Substitutions in a minibinder against a response regulator

The target was a response regulator from Alphaproteobacteria, possibly a single domain of it.

Target sequence: MPPNARTKRIFIAEDDRNLLELLTTRLDLAGYATSFGRDGWEALEGIHSTRPAAIVLDVNMPRLDGFGVLRHLRKSPAVSNIPVMMLTARNAPNDIREALALGAKDYLAKPFNDAMLLARVARLLRPRPTAPPIVSNEVLL

Starting minibinder sequence: HLSPGDEDSAEIREAIDYIIADAYQRLVLKVQQRKLAEAEAAAGKKFGPEEIARITALTGEEEANVRREHKQWAKDLRQ

The two are predicted to dock like this:
């Protein structure tokens, strides 16, 4: 693990031990610090305490699922701006739209490889452009 | 003039476009993983990289099916 104060911390909310280990290992090798929660409530507690640079959030978790976590994050100003990528076997268009409407910045469906994971995490960490939307979203329409 | 939630709509559209572009690769990967798993099961062994590339290459029919699935999925997501 790179030992400097600028190491980005990625929080992983995932109840599957094997997937959690895979995600942690791949992100650690890429130079990220990691923290995790194995259910939605553990994830919320850990996100508040660690204030990560980004969150990788599985939908299917016990006690509180990933959509429930998104809803709670949205209500808390301290953590509502942390970018979230959903990670899930679910790829139905309605699930994706719901996640994005709840504030997720990205959605990565299984299967994926290391390159896809790392590229999406890197994208998640990029500062958002300050320019207005490309269509100008003219008030007219 | 604007739909509900439009203040972030350009950002959401950008995410959807990225998700759609990446989904083609995911669909290809899914077919490749199935083909490799089937070949390894039939052969009773694992293959090296050159054989993996050959085994997992999509046929024209497979590629057409992936493109059709991707197009429909993208259309559904943009609704």
């Amino acid at each position: 693990m790179p030992p400097n104060a600028r190491t980005k911390r990625i929080f992983i909310a995932e109840d599957d031990r094997n997937l959690l280990e895979l995600l942690t290992t791949r992100l650690d090798l890429a130079g990220y610090a990691t923290s995790f929660g194995r259910d939605g409530w553990e994830a919320l507690e850990g996100i508040h305490s660690t204030r990560p640079a980004a969150i990788v959030l599985d939908v299917n978790m016990p006690r509180l699922d990933g959509f429930g976590v998104l809803r709670h994050l949205r209500k808390s100003p301290a953590v509502s701006n942390i970018p979230v990528m959903m990670l899930t076997a679910r790829n139905a268009p309605n699930d994706i739209r719901e996640a994005l409407a709840l504030g997720a910045k990205d959605y990565l469906a299984k299967p994926f490889n290391d390159a896809m994971l790392l590229a999406r995490v890197a994208r998640l960490l990029r500062p958002r452009p300050t320019a207005p939307p490309i269509v100008s979203n003219e008030v007219l329409l | 003039h604007l739909s509900p939630g439009d203040e972030d709509s350009a950002e959401i559209r950008e995410a959807i476009d990225y998700i759609i572009a990446d989904a083609y690769q995911r669909l290809v990967l899914k077919v490749q993983q199935r083909k490799l798993a089937e070949a390894e099961a039939a052969a009773g062994k694992k293959f090296g990289p050159e054989e993996i590339a050959r085994i997992t290459a999509l046929t024209g029919e497979e590629e057409a099916n992936v493109r059709r699935e991707h197009k429909q999925w993208a259309k559904d997501l943009r609704q």

All structures and binding effects described here were predicted by computation, not measured in a laboratory.

The first step was R13K, and the variant's predicted binding paralleled that of the starting design. Neither arginine nor lysine at this position in the binder's first helix kept a steady contact with the target. The starting design remained the reference, meaning the best design so far, on which each new step was built.

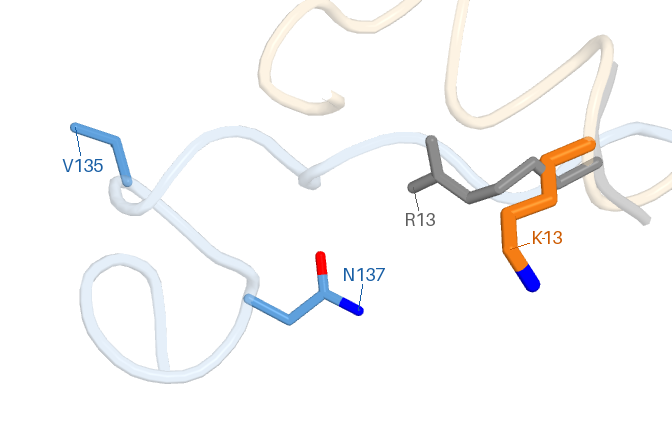
R13K near target Val135 and Asn137, with the old side chain in gray, the new one in orange and target residues in blue. These views use one predicted model apiece and draw its polar contacts as dashes; the text counts only contacts that most of the models share.

In a word, the predicted effect of H1N was neutral. The binder's His1 sat in a loop with no lasting partner, and Asn1 only grazed target Arg97. The substitution was not kept.

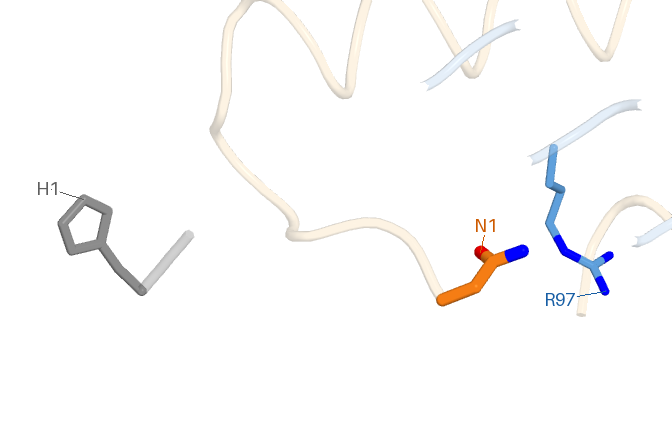
H1N beside target Arg97, with the old binder laid onto the new pose.

Next came I12T, and predicted affinity was maintained. Ile12, in the binder's first helix, had rested against target Leu100, whereas the smaller, more polar threonine made no steady contact. The pose shifted: binder Ile19 gained packing on target Ile96, while binder Glu11 lost its salt bridge to target Arg128 and binder Tyr18 came away from target Arg120. The new packing may have offset the losses. The reference kept Ile12.

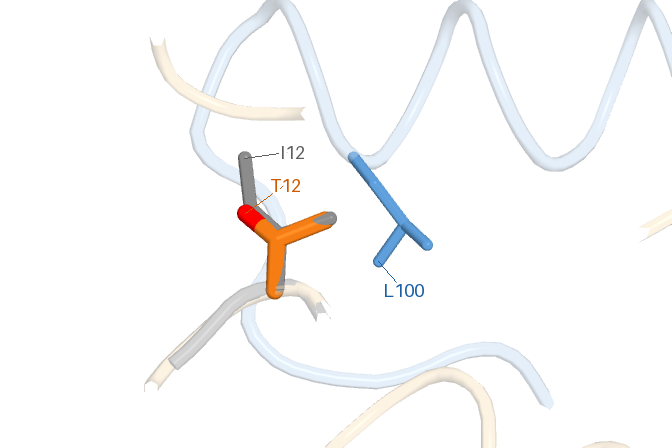
I12T beside target Leu100.

What W73L did was reduce predicted binding sharply. Trp73, in the binder's third helix, had covered target Pro93 and Ile96 and formed a hydrogen bond to the backbone of target Asn91. With leucine there, the binder could not be placed reliably. Leucine is hydrophobic too, but it lacks both the broad ring and the ring NH of tryptophan, and either loss could have mattered.

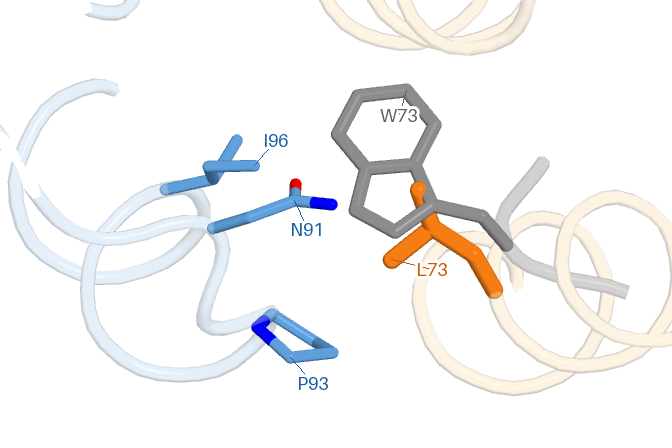
W73L with target Asn91, Pro93 and Ile96.

The Y18L+D22A variant was one to drop, as it was predicted to bind far worse. In the binder's first helix, Tyr18 had lain against target Asp106, Arg120 and Arg123, and Asp22 had formed a salt bridge with that same Arg120. The variant gave no trustworthy bound structure. Because an aromatic ring and a negative charge were removed together, the loss could not be assigned to either.

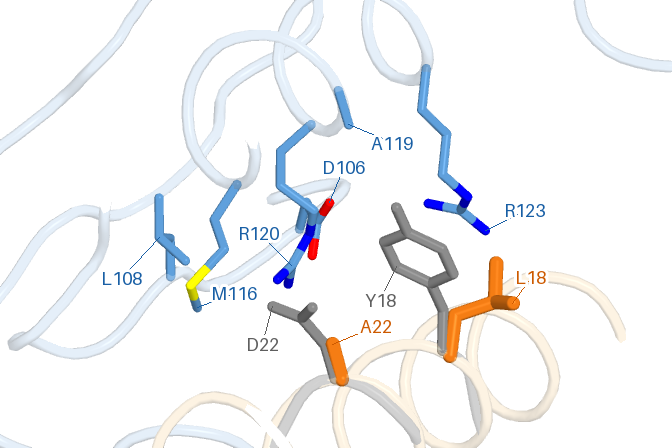
Y18L+D22A laid onto the earlier design's pose, near target Asp106, Arg120 and Arg123.

The E11R+L77W variant underperformed the reference in predicted binding by a wide margin, and its placement was uncertain. Binder Glu11 had paired with target Arg128, while binder Leu77 had packed against target Pro93 and Ile96 and made a backbone hydrogen bond to target Arg97. Setting one arginine opposite another could have caused repulsion, and tryptophan could have crowded a space suited to leucine, but this step did not separate the two.

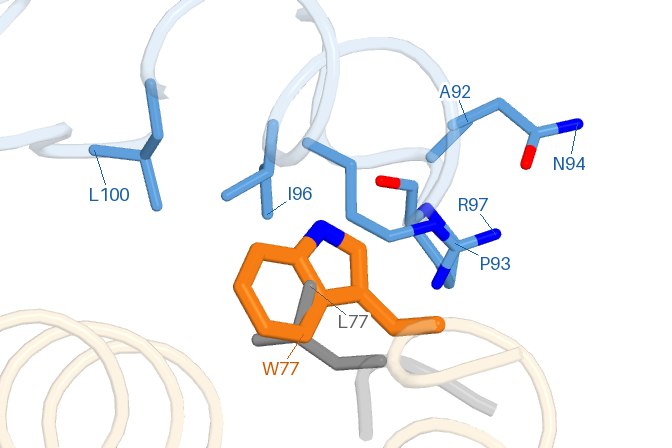
L77W laid onto the earlier design's pose, near target Pro93, Ile96 and Arg97.

The prediction for D6E+I16A was, in short, much worse. Asp6, in a binder loop, had no steady partner, whereas Ile16 in the first helix had leaned on target Leu100. No dependable pose emerged for the variant. Trimming a hydrophobic contact down to a methyl group seemed the likelier cause, although neither substitution was tried alone.

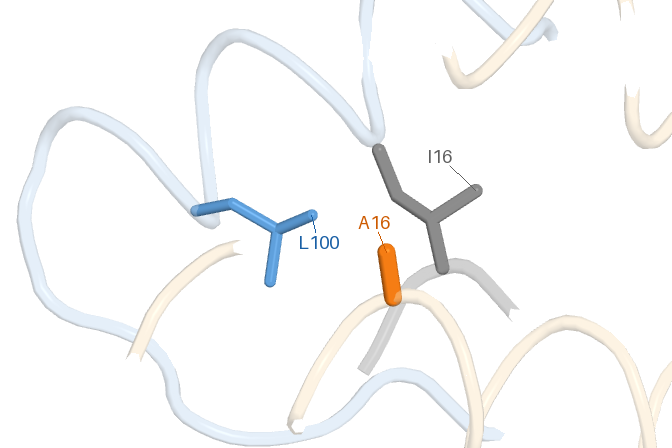
I16A beside target Leu100.

With H1A+A10K, computed affinity held level. Neither binder position, one in the terminal loop and the other in the first helix, engaged the target steadily before or after, which probably explained why even an added charge made little difference. The starting design was still the reference.

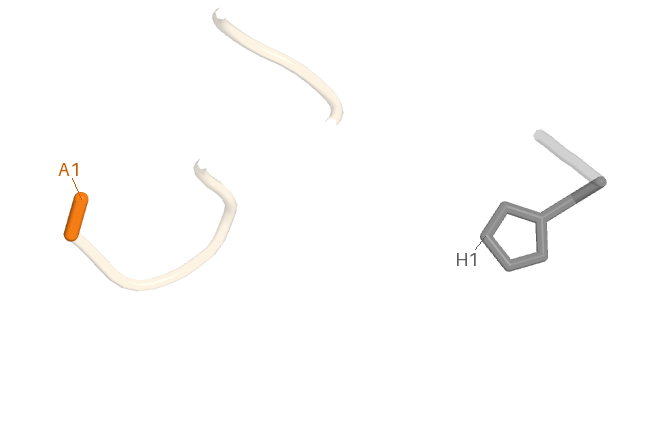
H1A, with the old binder laid onto the new pose and no target residue close enough to draw.

What L27F+D76E did was boost predicted binding, and both substitutions entered the reference. Position 27, in the binder's first helix, had no steady target contact as leucine or phenylalanine. In the third helix, Glu76 did what Asp76 had done, touching target Pro93 and making a backbone hydrogen bond to target Arg97. Elsewhere, binder Glu11 lost its salt bridge to target Arg128. The contacts did not explain the gain.

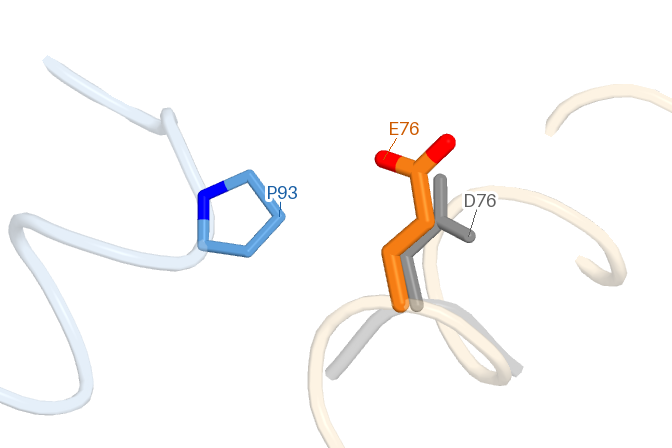
D76E beside target Pro93.

The E76W variant was set aside, with far weaker predicted binding. Binder Glu76 had contacted target Pro93 and Arg97, but with tryptophan the complex could not be modelled with confidence. A backbone hydrogen bond does not call for any particular side chain, so the ring's bulk or the loss of the negative charge was the more plausible problem.

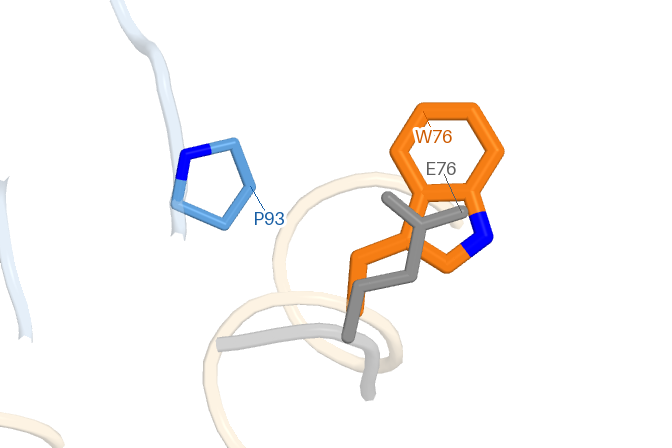
E76W beside target Pro93.

The D22W variant's predicted binding fell far below that of the reference. The substitution removed the acid that had paired binder position 22 with target Arg120, and no reliable binding arrangement was found. It also put the largest side chain in the midst of the first helix's binding face, where there may have been too little room.

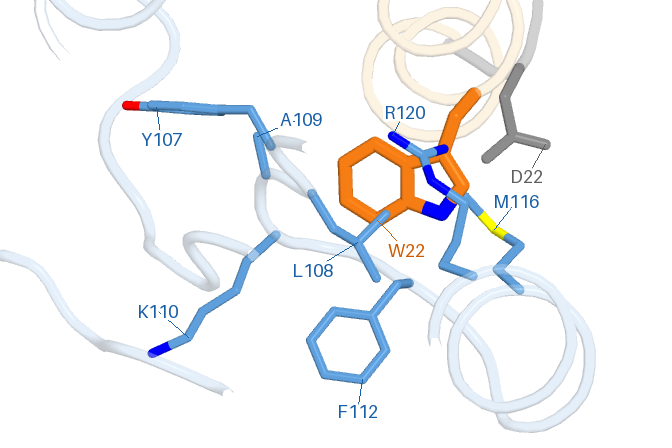
D22W laid onto the earlier design's pose, near target Leu108, Met116 and Arg120.

For R26T, the prediction in a word was better. Arg26, in the binder's first helix, had stretched along target Ala109, Lys110 and Pro111. Threonine kept the packing on Ala109 and added a hydrogen bond to the backbone of Pro111. Binder Asp22 gained a salt bridge to target Arg123 and binder Leu29 reached target Met116, although binder Tyr18 lost its packing on target Asp106 and Arg120. A short side chain with a hydroxyl appeared to suit the accessible backbone of this target loop. Thr26 was carried forward.

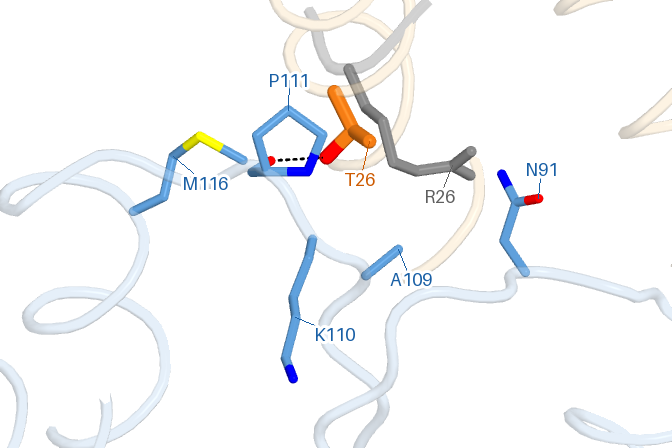
R26T with target Ala109, Lys110 and Pro111.

The next step was G5E+T26L, and predicted affinity worsened greatly. Binder position 5, in a loop, had no steady contact in either form. Leu26 gave up threonine's contacts with target Ala109 and Pro111 and lay against target Leu108 and Met116 instead. A leucine side chain cannot form a hydrogen bond, so the new hydrophobic packing may have been a poor trade, though an effect of G5E could not be excluded.

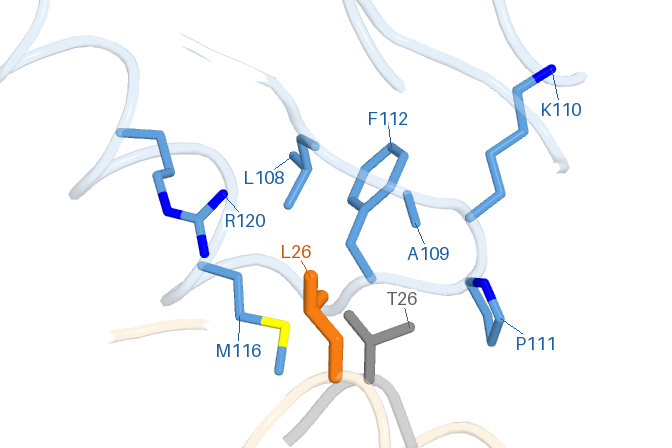
T26L with target Leu108, Ala109, Pro111 and Met116.

The effect of D22G was to strengthen predicted binding, and Gly22 joined the reference. Binder Asp22 had formed salt bridges with target Arg120 and Arg123, whereas glycine only brushed target Met116 and Arg120. One helical turn away, however, binder Tyr18 regained its packing on target Asp106 and Arg120 and added a backbone hydrogen bond to the latter. Binder Leu29 lost touch with target Met116. Removing the side chain may have let the helix settle more closely, in keeping with the poor result for tryptophan. Alanine was small too, but it had been tried only alongside Y18L and before Thr26 was present.

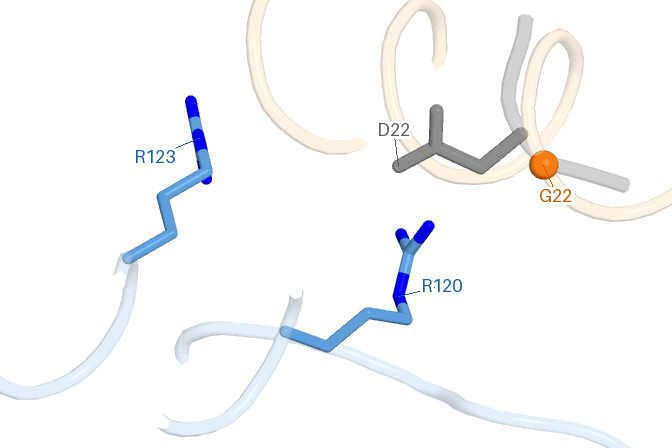
D22G with target Arg120 and Arg123.

The Y18L variant brought no gain and no loss in predicted binding. Binder Leu18 retained the packing on target Arg123 but none of tyrosine's contacts with target Asp106 and Arg120. The ring thus appeared dispensable in this background, which suggested that the earlier loss with Y18L+D22A had depended on the alanine or on the surrounding sequence. Tyr18 stayed in the reference.

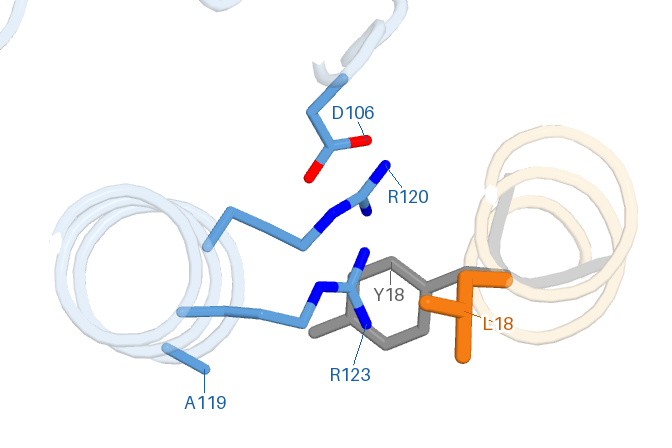
Y18L with target Asp106, Ala119, Arg120 and Arg123.

The E76D variant matched the reference in predicted binding. Both acids at binder position 76 made the same backbone hydrogen bond to target Arg97, and neither packed against target Pro93 in this background. The reversal hinted that Phe27 had contributed to the gain from L27F+D76E, although the binder had changed in between. Glu76 was retained.

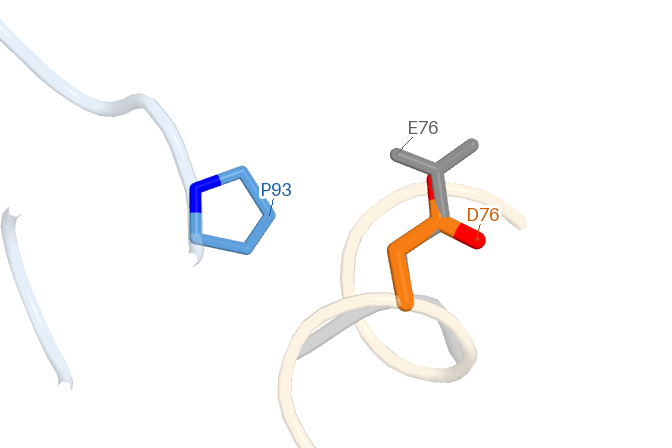
E76D beside target Pro93.

Summed up in a word, the prediction for W73V was worse. Binder Val73 made no steady contact, giving up tryptophan's hydrogen bond to the target Asn91 backbone and its packing on target Pro93 and Ile96. A new salt bridge between binder Glu14 and target Arg123 did not make up the difference. Together with W73L, this suggested that a smaller hydrophobic side chain could not stand in for the ring.

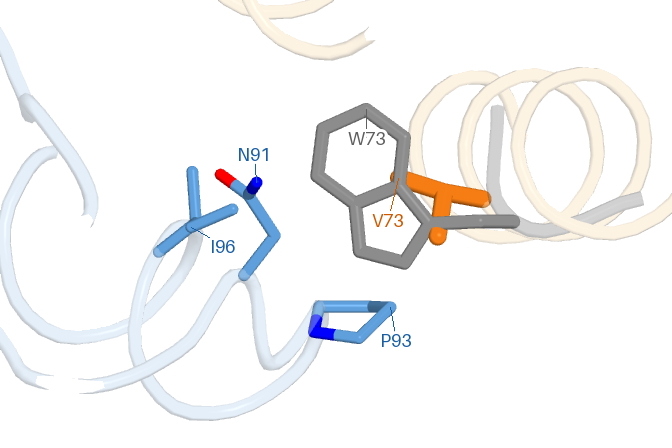
W73V with target Asn91, Pro93 and Ile96.

With Y18D+L29I, predicted affinity worsened. Binder Asp18 kept the backbone hydrogen bond to target Arg120 and added a salt bridge to its contact with target Arg123, but lost tyrosine's packing on target Asp106 and Arg120. Binder Ile29 touched target Pro111 and Phe112, as leucine had, and also reached target Asn113. The cost of partly burying a charge, or isoleucine's lower preference for helices, might have outweighed the new contacts. The two substitutions were not separated.

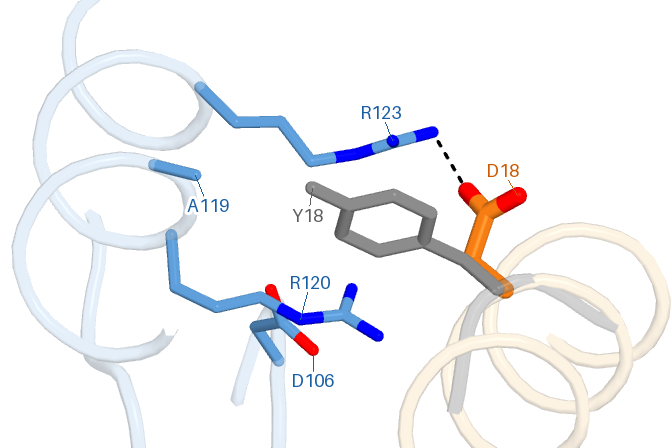
Y18D with target Asp106, Ala119, Arg120 and Arg123.

What Q33W+E76T did was cut predicted binding severely, leaving the binder without a credible pose. Gln33, in the binder's first helix, had rested on target Pro111, and binder Glu76 had made its backbone hydrogen bond to target Arg97. Added bulk beside the target loop could have been responsible, as could the loss of the acid at position 76. Neither substitution was kept.

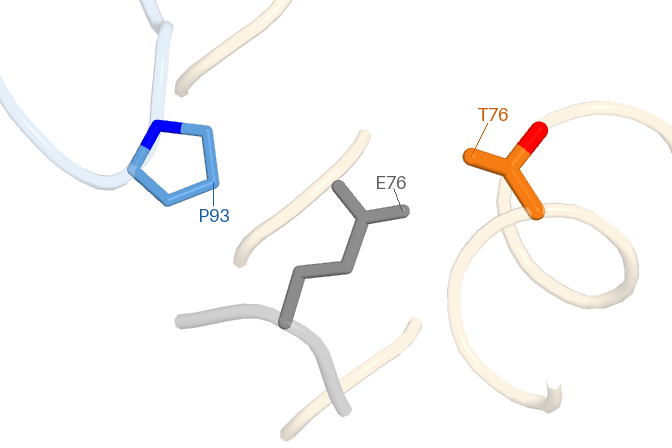
E76T laid onto the earlier design's pose, beside target Pro93.

The best design overall carried D22G+R26T+L27F+D76E. It was predicted to bind far better than the starting design, and its interface was modelled with confidence.

Final sequence: HLSPGDEDSAEIREAIDYIIAGAYQTFVLKVQQRKLAEAEAAAGKKFGPEEIARITALTGEEEANVRREHKQWAKELRQ

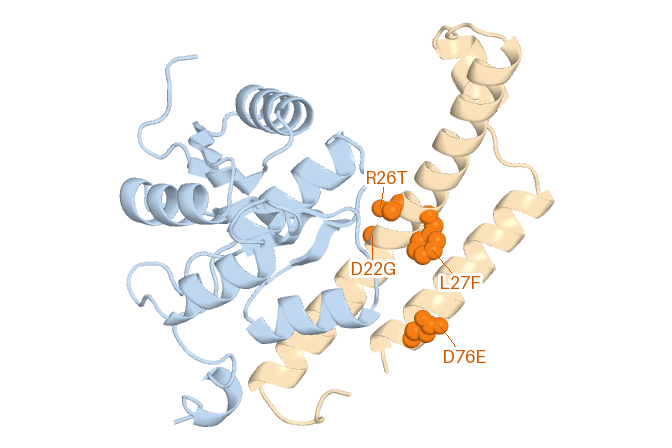
The whole final complex, with the target in pale blue, the binder in pale orange and the side chains that differ from the start as orange spheres.

Taken together, the predictions favored a binder that covered the target's Pro93, Ile96 and Leu100 with hydrophobic side chains. Binder Trp73 and Leu77 served the first two, and tryptophan, which also bonded to the target Asn91 backbone, outranked both smaller replacements. Binder Ile12, Ala15, Ile16 and Ile19 gathered around target Leu100, with threonine tolerated at position 12.

Further along the binder's first helix, the predictions favored small residues: glycine at 22, even at the price of salt bridges, and threonine at 26, which in the final model formed hydrogen bonds to the backbone of target Ala109 and Pro111. Binder Leu29, Lys30 and Gln33 also met that proline, and binder Gln25 lay against target Met116. Tyrosine or leucine served at binder position 18, opposite target Arg123, and either acid served at 76. Binder Phe27 belonged to the favored design, though it had no evident contact role.

The predictions argued against tryptophan at binder positions 22 and 76 and against shrinking Trp73. Less certainly, because each came paired with another substitution, they also disfavored Arg11, Ala16, Asp18, Ala22, Leu26, Ile29, Trp33, Thr76 and Trp77 in the binder.